User: The target is NADP-reducing hydrogenase subunit HndA.

Target sequence: MAKKILTEENFQKLQKVIDANKGKSGALMPVLQEGQKIFGCLPLEVQKKISEEMDIPLSEVYGVVTFYSQFSLEPKGDYVIGVCLGTACYVKGAQAIIDKISEITHIKPGQNSSDGKFTLVATRCIGACGLAPVLTVNEDVYGRLKVEDVPGIIEKY

Starting minibinder: GKEKKERLEYLEYQIEIFKEIIREYRRKIKQNPGDKFLVRKYKIRIKRVKENIKRIERRMKEILA

The predicted pose of the binder on its target:
Amino acid sequence: MAKKILTEENFQKLQKVIDANKGKSGALMPVLQEGQKIFGCLPLEVQKKISEEMDIPLSEVYGVVTFYSQFSLEPKGDYVIGVCLGTACYVKGAQAIIDKISEITHIKPGQNSSDGKFTLVATRCIGACGLAPVLTVNEDVYGRLKVEDVPGIIEKY
Amino acid sequence: GKEKKERLEYLEYQIEIFKEIIREYRRKIKQNPGDKFLVRKYKIRIKRVKENIKRIERRMKEILA
């Protein structure tokens, strides 16, 4: 996965963006935004390149990348698992569903699985509160969940 | 195999970069020992980076299993 996006072509595109923004006030943010578009995420290698080319400490680049939710260190997985944390879902045990998914996939909300297969997100209400607790995998919707349902759902993907 | 070795080397390099970030955070703490808010901020950030390193170490263990 990472080798697929860390190509000479993509770094050349990044270099053009860096060159166009270097020396301008507030240049880090536009460079990170375009880097996110070029690579689909901001891997540490890309952050290190930006740090070196713009003469900004790596820890400062990392701090900005991790502060804003629009940036990610890894590509999204093939399957995005969403769990609704709206009030109705929370009351009906959405946290237990999230905990079970985390146990199976070894990722927390906001993270991607090591094999590149899954991304876990905690979402706001999707308008299907009558189905709480609700889990989505991309476009597939699974409602009225119990914790024991989770392994069987994840195994389908 | 060659793919397994390359995956492990990539993950090891990620850990090296994270350790560099921790060193920069520790340096900021050392330079500002009396600033309790800054020290607390960077200690929290270090904890979060260490969690990422642990996550990577778990991935490496899974690859080797």
């Amino acid at each position: 996965m990472a080798k697929k996006i860390l190509t000479e072509e993509n770094f050349q595109k990044l270099q053009k963006v860096i060159d166009a923004n270097k020396g301008k006030s507030g240049a880090l943010m536009p460079v990170l935004q375009e880097g996110q578009k070029i690579f689909g995420c901001l891997p540490l290698e890309v952050q290190k390149k930006i740090s070196e080319e713009m003469d900004i400490p790596l820890s400062e680049v990392y701090g900005v990348v991790t502060f804003y939710s629009q940036f990610s260190l890894e590509p999204k997985g093939d399957y995005v698992i969403g769990v609704c944390l709206g009030t109705a879902c929370y009351v009906k045990g959405a946290q237990a569903i999230i905990d079970k998914i985390s146990e199976i996939t070894h990722i927390k909300p906001g993270q991607n699985s090591s094999d590149g297969k899954f991304t876990l997100v905690a979402t706001r209400c999707i308008g299907a509160c009558g189905l709480a607790p609700v889990l989505t995998v991309n476009e597939d919707v699974y409602g009225r969940l119990k914790v024991e349902d989770v392994p069987g759902i994840i195994e389908k993907y | 195999g060659k793919e397994k070795k390359e995956r492990l080397e990539y993950l090891e390099y990620q850990i090296e970069i994270f350790k560099e970030i921790i060193r920069e955070y520790r340096r900021k703490i050392k330079q500002n020992p009396g600033d309790k808010f800054l020290v607390r901020k960077y200690k929290i950030r270090i904890k979060r980076v260490k969690e990422n390193i642990k996550r990577i170490e778990r991935r490496m263990k899974e690859i080797l299993a």

None of these binders has been made or tested, so all structures and binding outcomes are predictions.

In the first trial, does N52R+R59Q sacrifice binding strength?

Model: Yes, predicted strength falls. Both positions lie on the binder's second helix, where N52 hydrogen-bonds to target Y62, while R59 forms a salt bridge with target E74, bonds to the N112 backbone and rests against S114. The variant cannot be placed reliably, so its contacts are unknown. The starting design remains the parent, the best design so far.

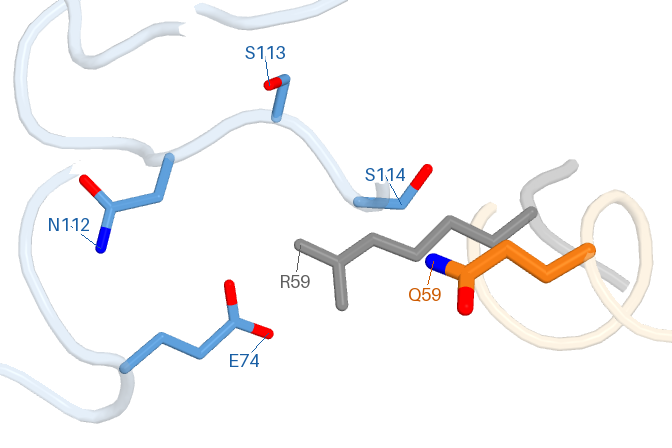
R59Q near target E74, N112 and S114, with the old side chain gray, the new one orange and target residues blue. Each close-up shows one of several predicted models, with close polar atoms joined by dashes; the discussion ignores those that don't recur across predictions.

User: Which direction does binding move with Y13W+V49L+R59S?

Model: Sharply downward in the prediction, so the parent stays. Y13, on the binder's first helix, lies against target E45, and V49, on the second, against target Y62. Larger side chains might crowd these spots, and serine cannot keep R59's salt bridge, but no dependable structure shows which change matters.

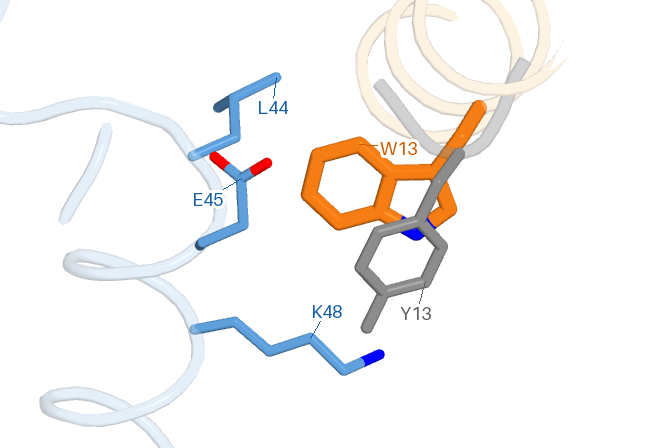
Y13W beside target L44, E45 and K48.

User: Does E24Y leave the target bound more firmly than the parent does?

Model: No, it is predicted to bind far less firmly and is dropped. Binder E24, on the first helix, touches target L58 and S59 and hydrogen-bonds to both the backbone and side chain of S59. The variant's placement is uncertain, but a bulky ring probably cannot reproduce that close polar fit.

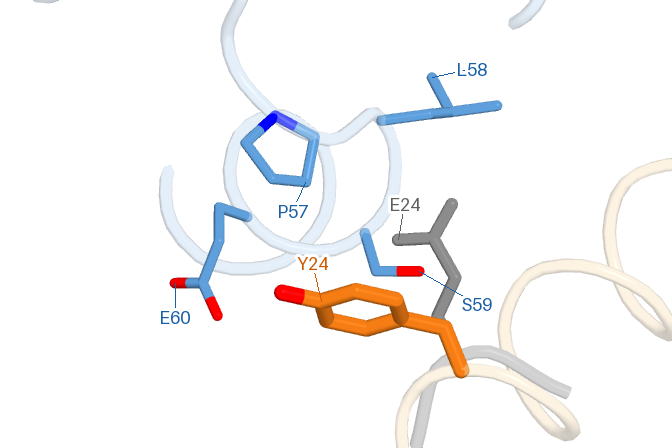
E24Y beside target P57, L58, S59 and E60.

User: Explain what E24Q does to binding.

Model: It enhances predicted binding, and this variant becomes the parent. Glutamine keeps both hydrogen bonds to target S59 and adds one to the backbone of target L58. It has nearly glutamate's shape but is neutral and can donate as well as accept hydrogen bonds, which may suit a position so close to the target's backbone.

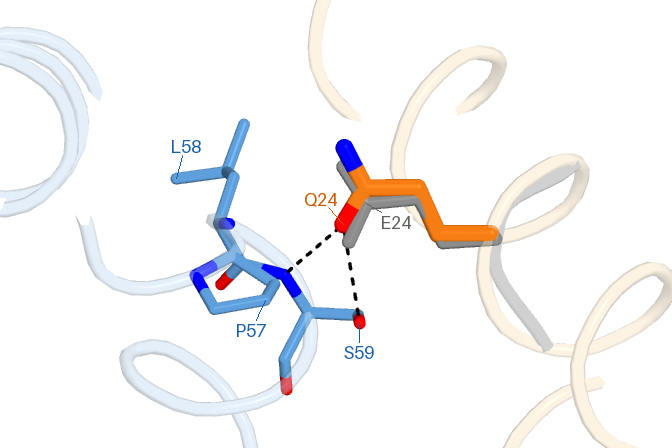
E24Q beside target P57, L58 and S59.

User: Can you tell me whether F18I+Q24F improves or worsens binding?

Model: It greatly worsens modelled binding, and neither change is kept. F18, on the binder's first helix, nestles against target L44 and Y62. Isoleucine has less reach, and phenylalanine at 24 cannot make glutamine's side-chain hydrogen bonds. No reliable complex emerges, though the result echoes the earlier aromatic at 24.

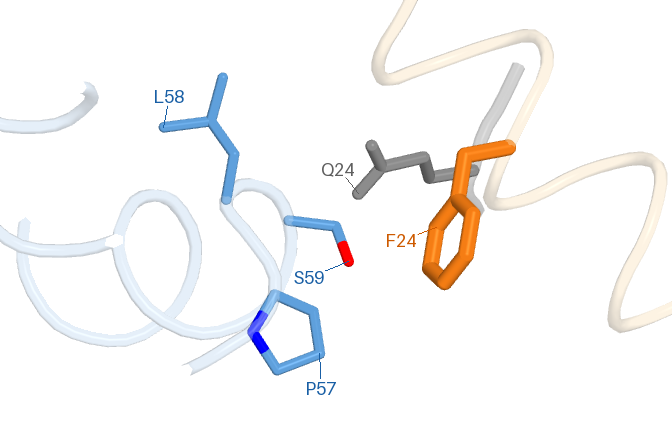
Q24F near target P57, L58 and S59.

User: Where does I17L+R55E+R59M stand relative to the parent?

Model: Far behind in predicted binding, so it is discarded. In the parent, I17 on the first helix touches target L44, while R55 and R59 on the second both pair with target E74. Removing both positive charges and adding a negative one could be costly, but the variant has no trustworthy placement to confirm this.

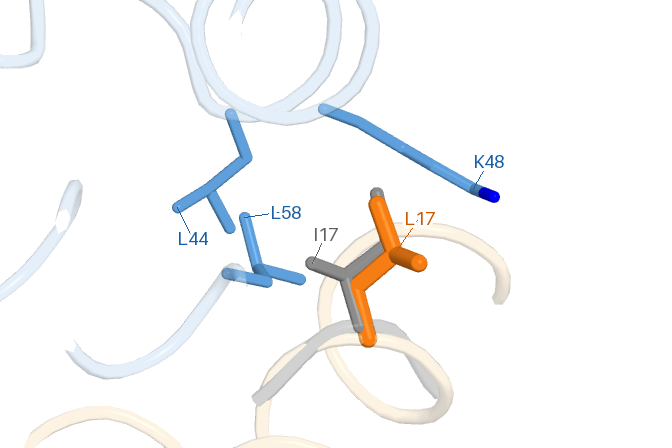
I17L laid onto the parent's pose, near target L44, K48 and L58.

User: Does R55A+R59Q sacrifice binding strength?

Model: Yes, computed strength drops, and the parent stays. A55 makes no lasting contact, and Q59 only grazes target S114. Binder Q24 gains contact with target L58, but that apparently does not offset losing both salt bridges to target E74 and the bond to the N112 backbone.

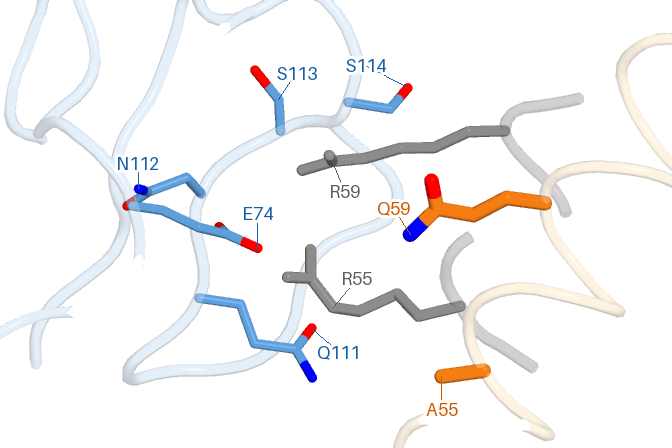
R55A+R59Q near target E74, Q111, N112 and S114.

User: Which direction does binding move with R59M alone?

Model: Steeply downward in the prediction, leaving the parent in place. Methionine cannot make arginine's polar links to target E74 and N112, and the variant finds no convincing position. Those losses alone do not explain the size of the drop, since the previous trial gives up the same links at less cost.

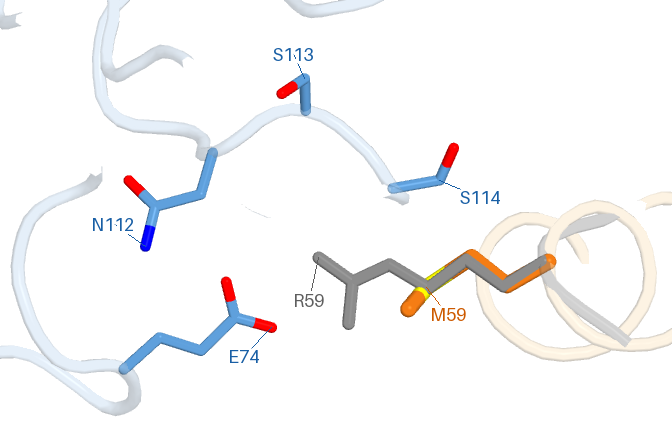
R59M laid onto the parent's pose, near target E74, N112 and S114.

User: Does Y10N+I17V+Q24S hold the target more firmly than the parent does?

Model: No, the expected hold is much weaker, so these changes are dropped. All three shrink first-helix side chains: Y10 lies against target A2 and E45, I17 against L44, and Q24 bonds to L58 and S59. The shorter replacements may fail to reach these partners, though their contacts cannot be established.

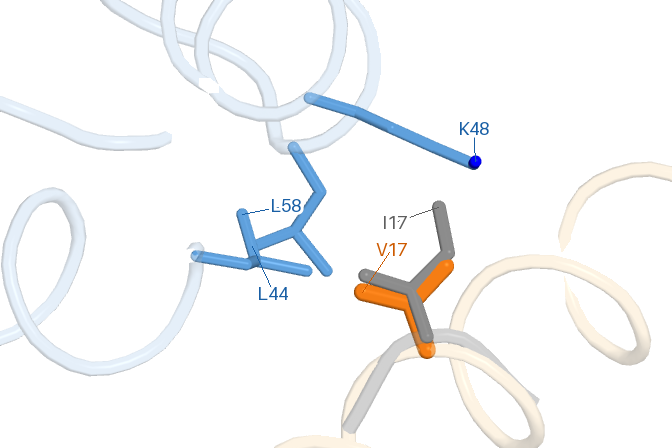
I17V laid onto the parent's pose, near target L44, K48 and L58.

User: Explain what Y10K+I17M+R55H does to binding.

Model: It severely impairs predicted binding, and the parent stays. Lysine removes the ring resting on target A2 and E45, methionine puts a more flexible chain by target L44, and histidine, short and mostly neutral, is a poor partner for target E74. Any of these could contribute, and the bound arrangement is unresolved.

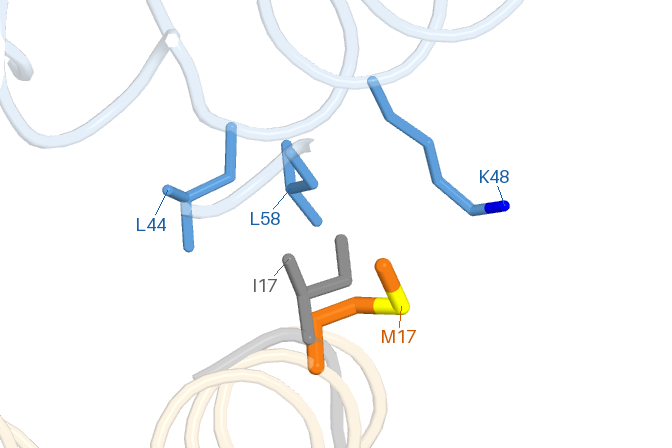
I17M laid onto the parent's pose, near target L44, K48 and L58.

User: Can you tell me whether F18M+V49D+R59D improves or worsens binding?

Model: It worsens computed binding by a wide margin and is set aside. In the parent, F18 and V49 give target Y62 nonpolar neighbors. Aspartate at 49 would bring charge against that ring, and aspartate at 59 could repel target E74. Both ideas are inferences, as the variant has no reliable bound structure.

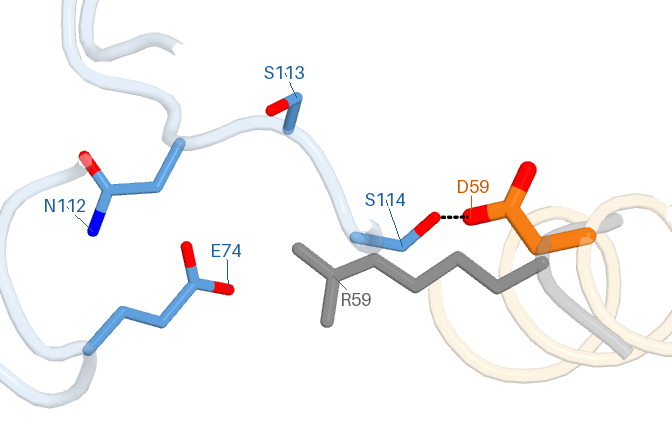
R59D near target E74, N112 and S114.

User: Where does Y13R+I17L+R59M stand relative to the parent?

Model: Ahead in predicted binding, and all three changes carry forward. R13 forms a salt bridge with target E45, which tyrosine only leans on. L17 reaches target K48 as well as L44. M59 keeps contact with target S114 but loses the links to E74 and N112, and binder Q14 eases away from target L44.

Since R59M alone does badly, the first-helix gains plausibly compensate, though neither R13 nor L17 can be credited separately.

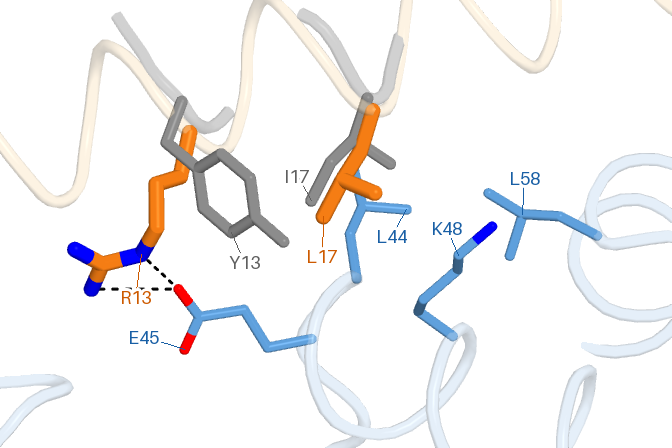
Y13R+I17L beside target L44, E45, K48 and L58.

User: Does Q14N+F18Y sacrifice binding strength?

Model: No, predicted strength improves, making this the new parent. On the first helix, Q14 only brushes target L44 and E45, whereas the shorter N14 settles against L44. Y18 keeps the ring's contacts with target L44 and Y62. Binder R13 now also presses on target E45, and binder L17 and E20 on target L58, suggesting that the pair seats the helix more snugly.

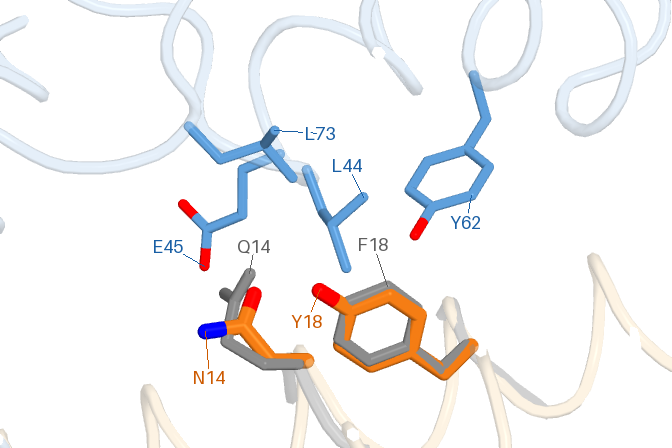
Q14N+F18Y beside target L44, E45, Y62 and L73.

User: Which direction does binding move with R55E?

Model: Far downward in the prediction, so R55 stays. In this parent it supplies the remaining salt bridge to target E74, touches Q111 and bonds to the N112 backbone. Glutamate merely skims Q111 and is probably repelled by E74. A new contact between binder E62 and target H106 does not appear to compensate.

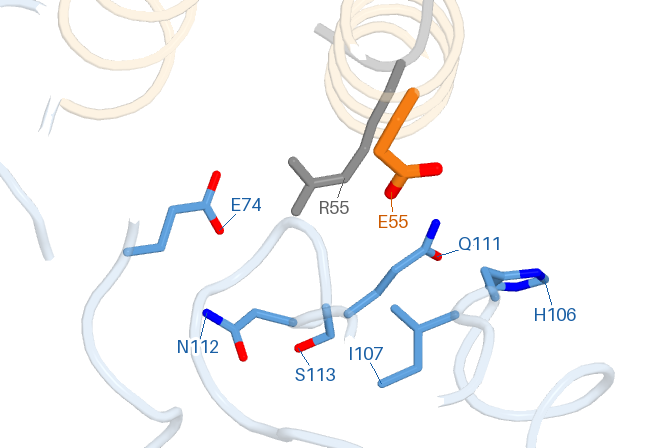
R55E near target E74, H106, Q111 and N112.

User: Does G1S+E3P leave the target bound more firmly?

Model: No, about as firmly in the prediction, and the parent is retained. Position 1 is at the binder's tip and position 3 near the start of its first helix. Neither has a persistent target contact before or after, which fits the flat result.

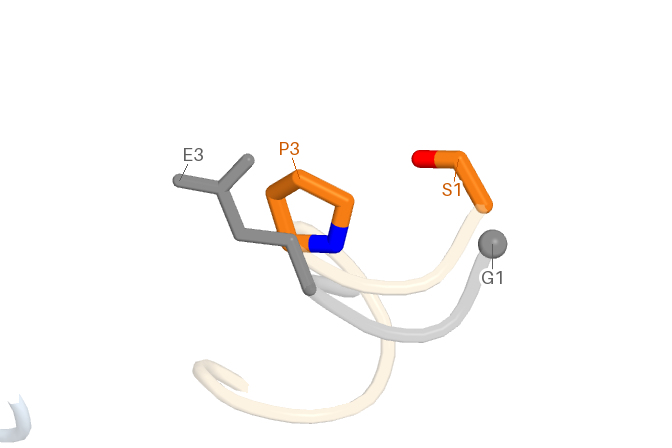
G1S+E3P, with no target residue close enough to draw.

User: Explain what E3P+D35S+L38K does to binding.

Model: It leaves predicted binding essentially unchanged, and the changes are not kept. D35 is in the loop between the binder's helices, and L38 is early in the second. Like position 3, they make no sustained contact with the target, whether old or new.

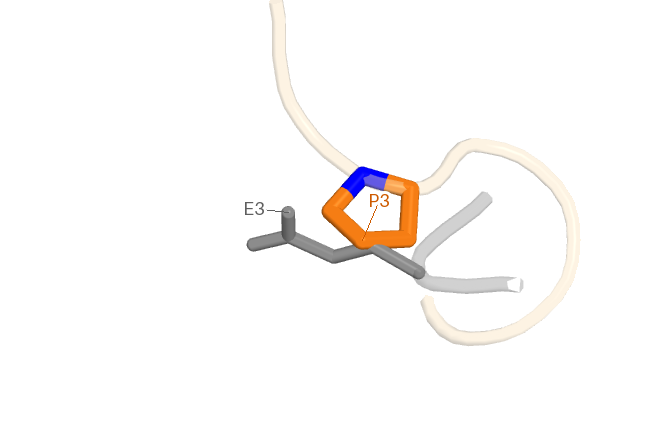
E3P, with no target residue near enough to show.

User: Which design is best overall, and what does this target want from a binder?

Model: The best carries Y13R+Q14N+I17L+F18Y+E24Q+R59M. It is predicted to bind far better than the start, with a confidently modelled interface.

Final sequence: GKEKKERLEYLERNIELYKEIIRQYRRKIKQNPGDKFLVRKYKIRIKRVKENIKRIERMMKEILA

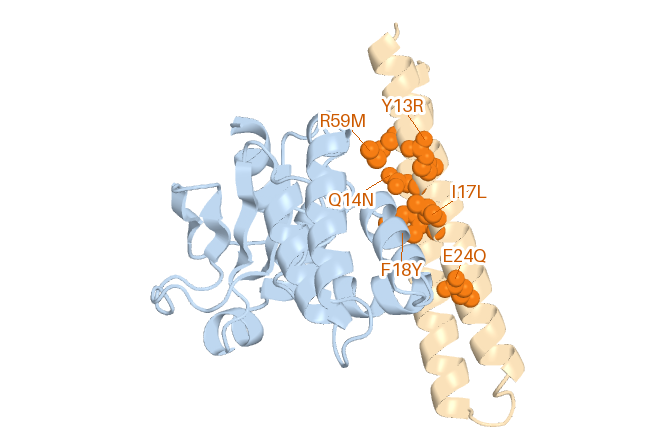
The final complex, with the target pale blue, the binder pale orange and side chains that differ from the start as orange spheres.

The predictions favor a first helix that covers target L44, L58 and Y62 with nonpolar and aromatic side chains, here L17, Y18 and I21. Complementary charges flank them, with binder R13 near target E45 and binder E20 paired with target K48. Glutamine at 24, bonding to target L58 and S59, is the one gain shown by a single change. R13, N14, L17 and Y18 are supported only in combinations, and E20 and I21 only by their contacts.

On the second helix, the favored design keeps nonpolar V49 and hydrogen-bonding N52 against target Y62, and positive R55 against target E74. Position 59 depends on context: methionine is costly alone but accepted alongside R13 and L17.

The predictions argue against an aromatic ring at 24, a negative charge at 55, and leaving target E74 without a positive partner. The changes tried away from the interface offer no predicted gain.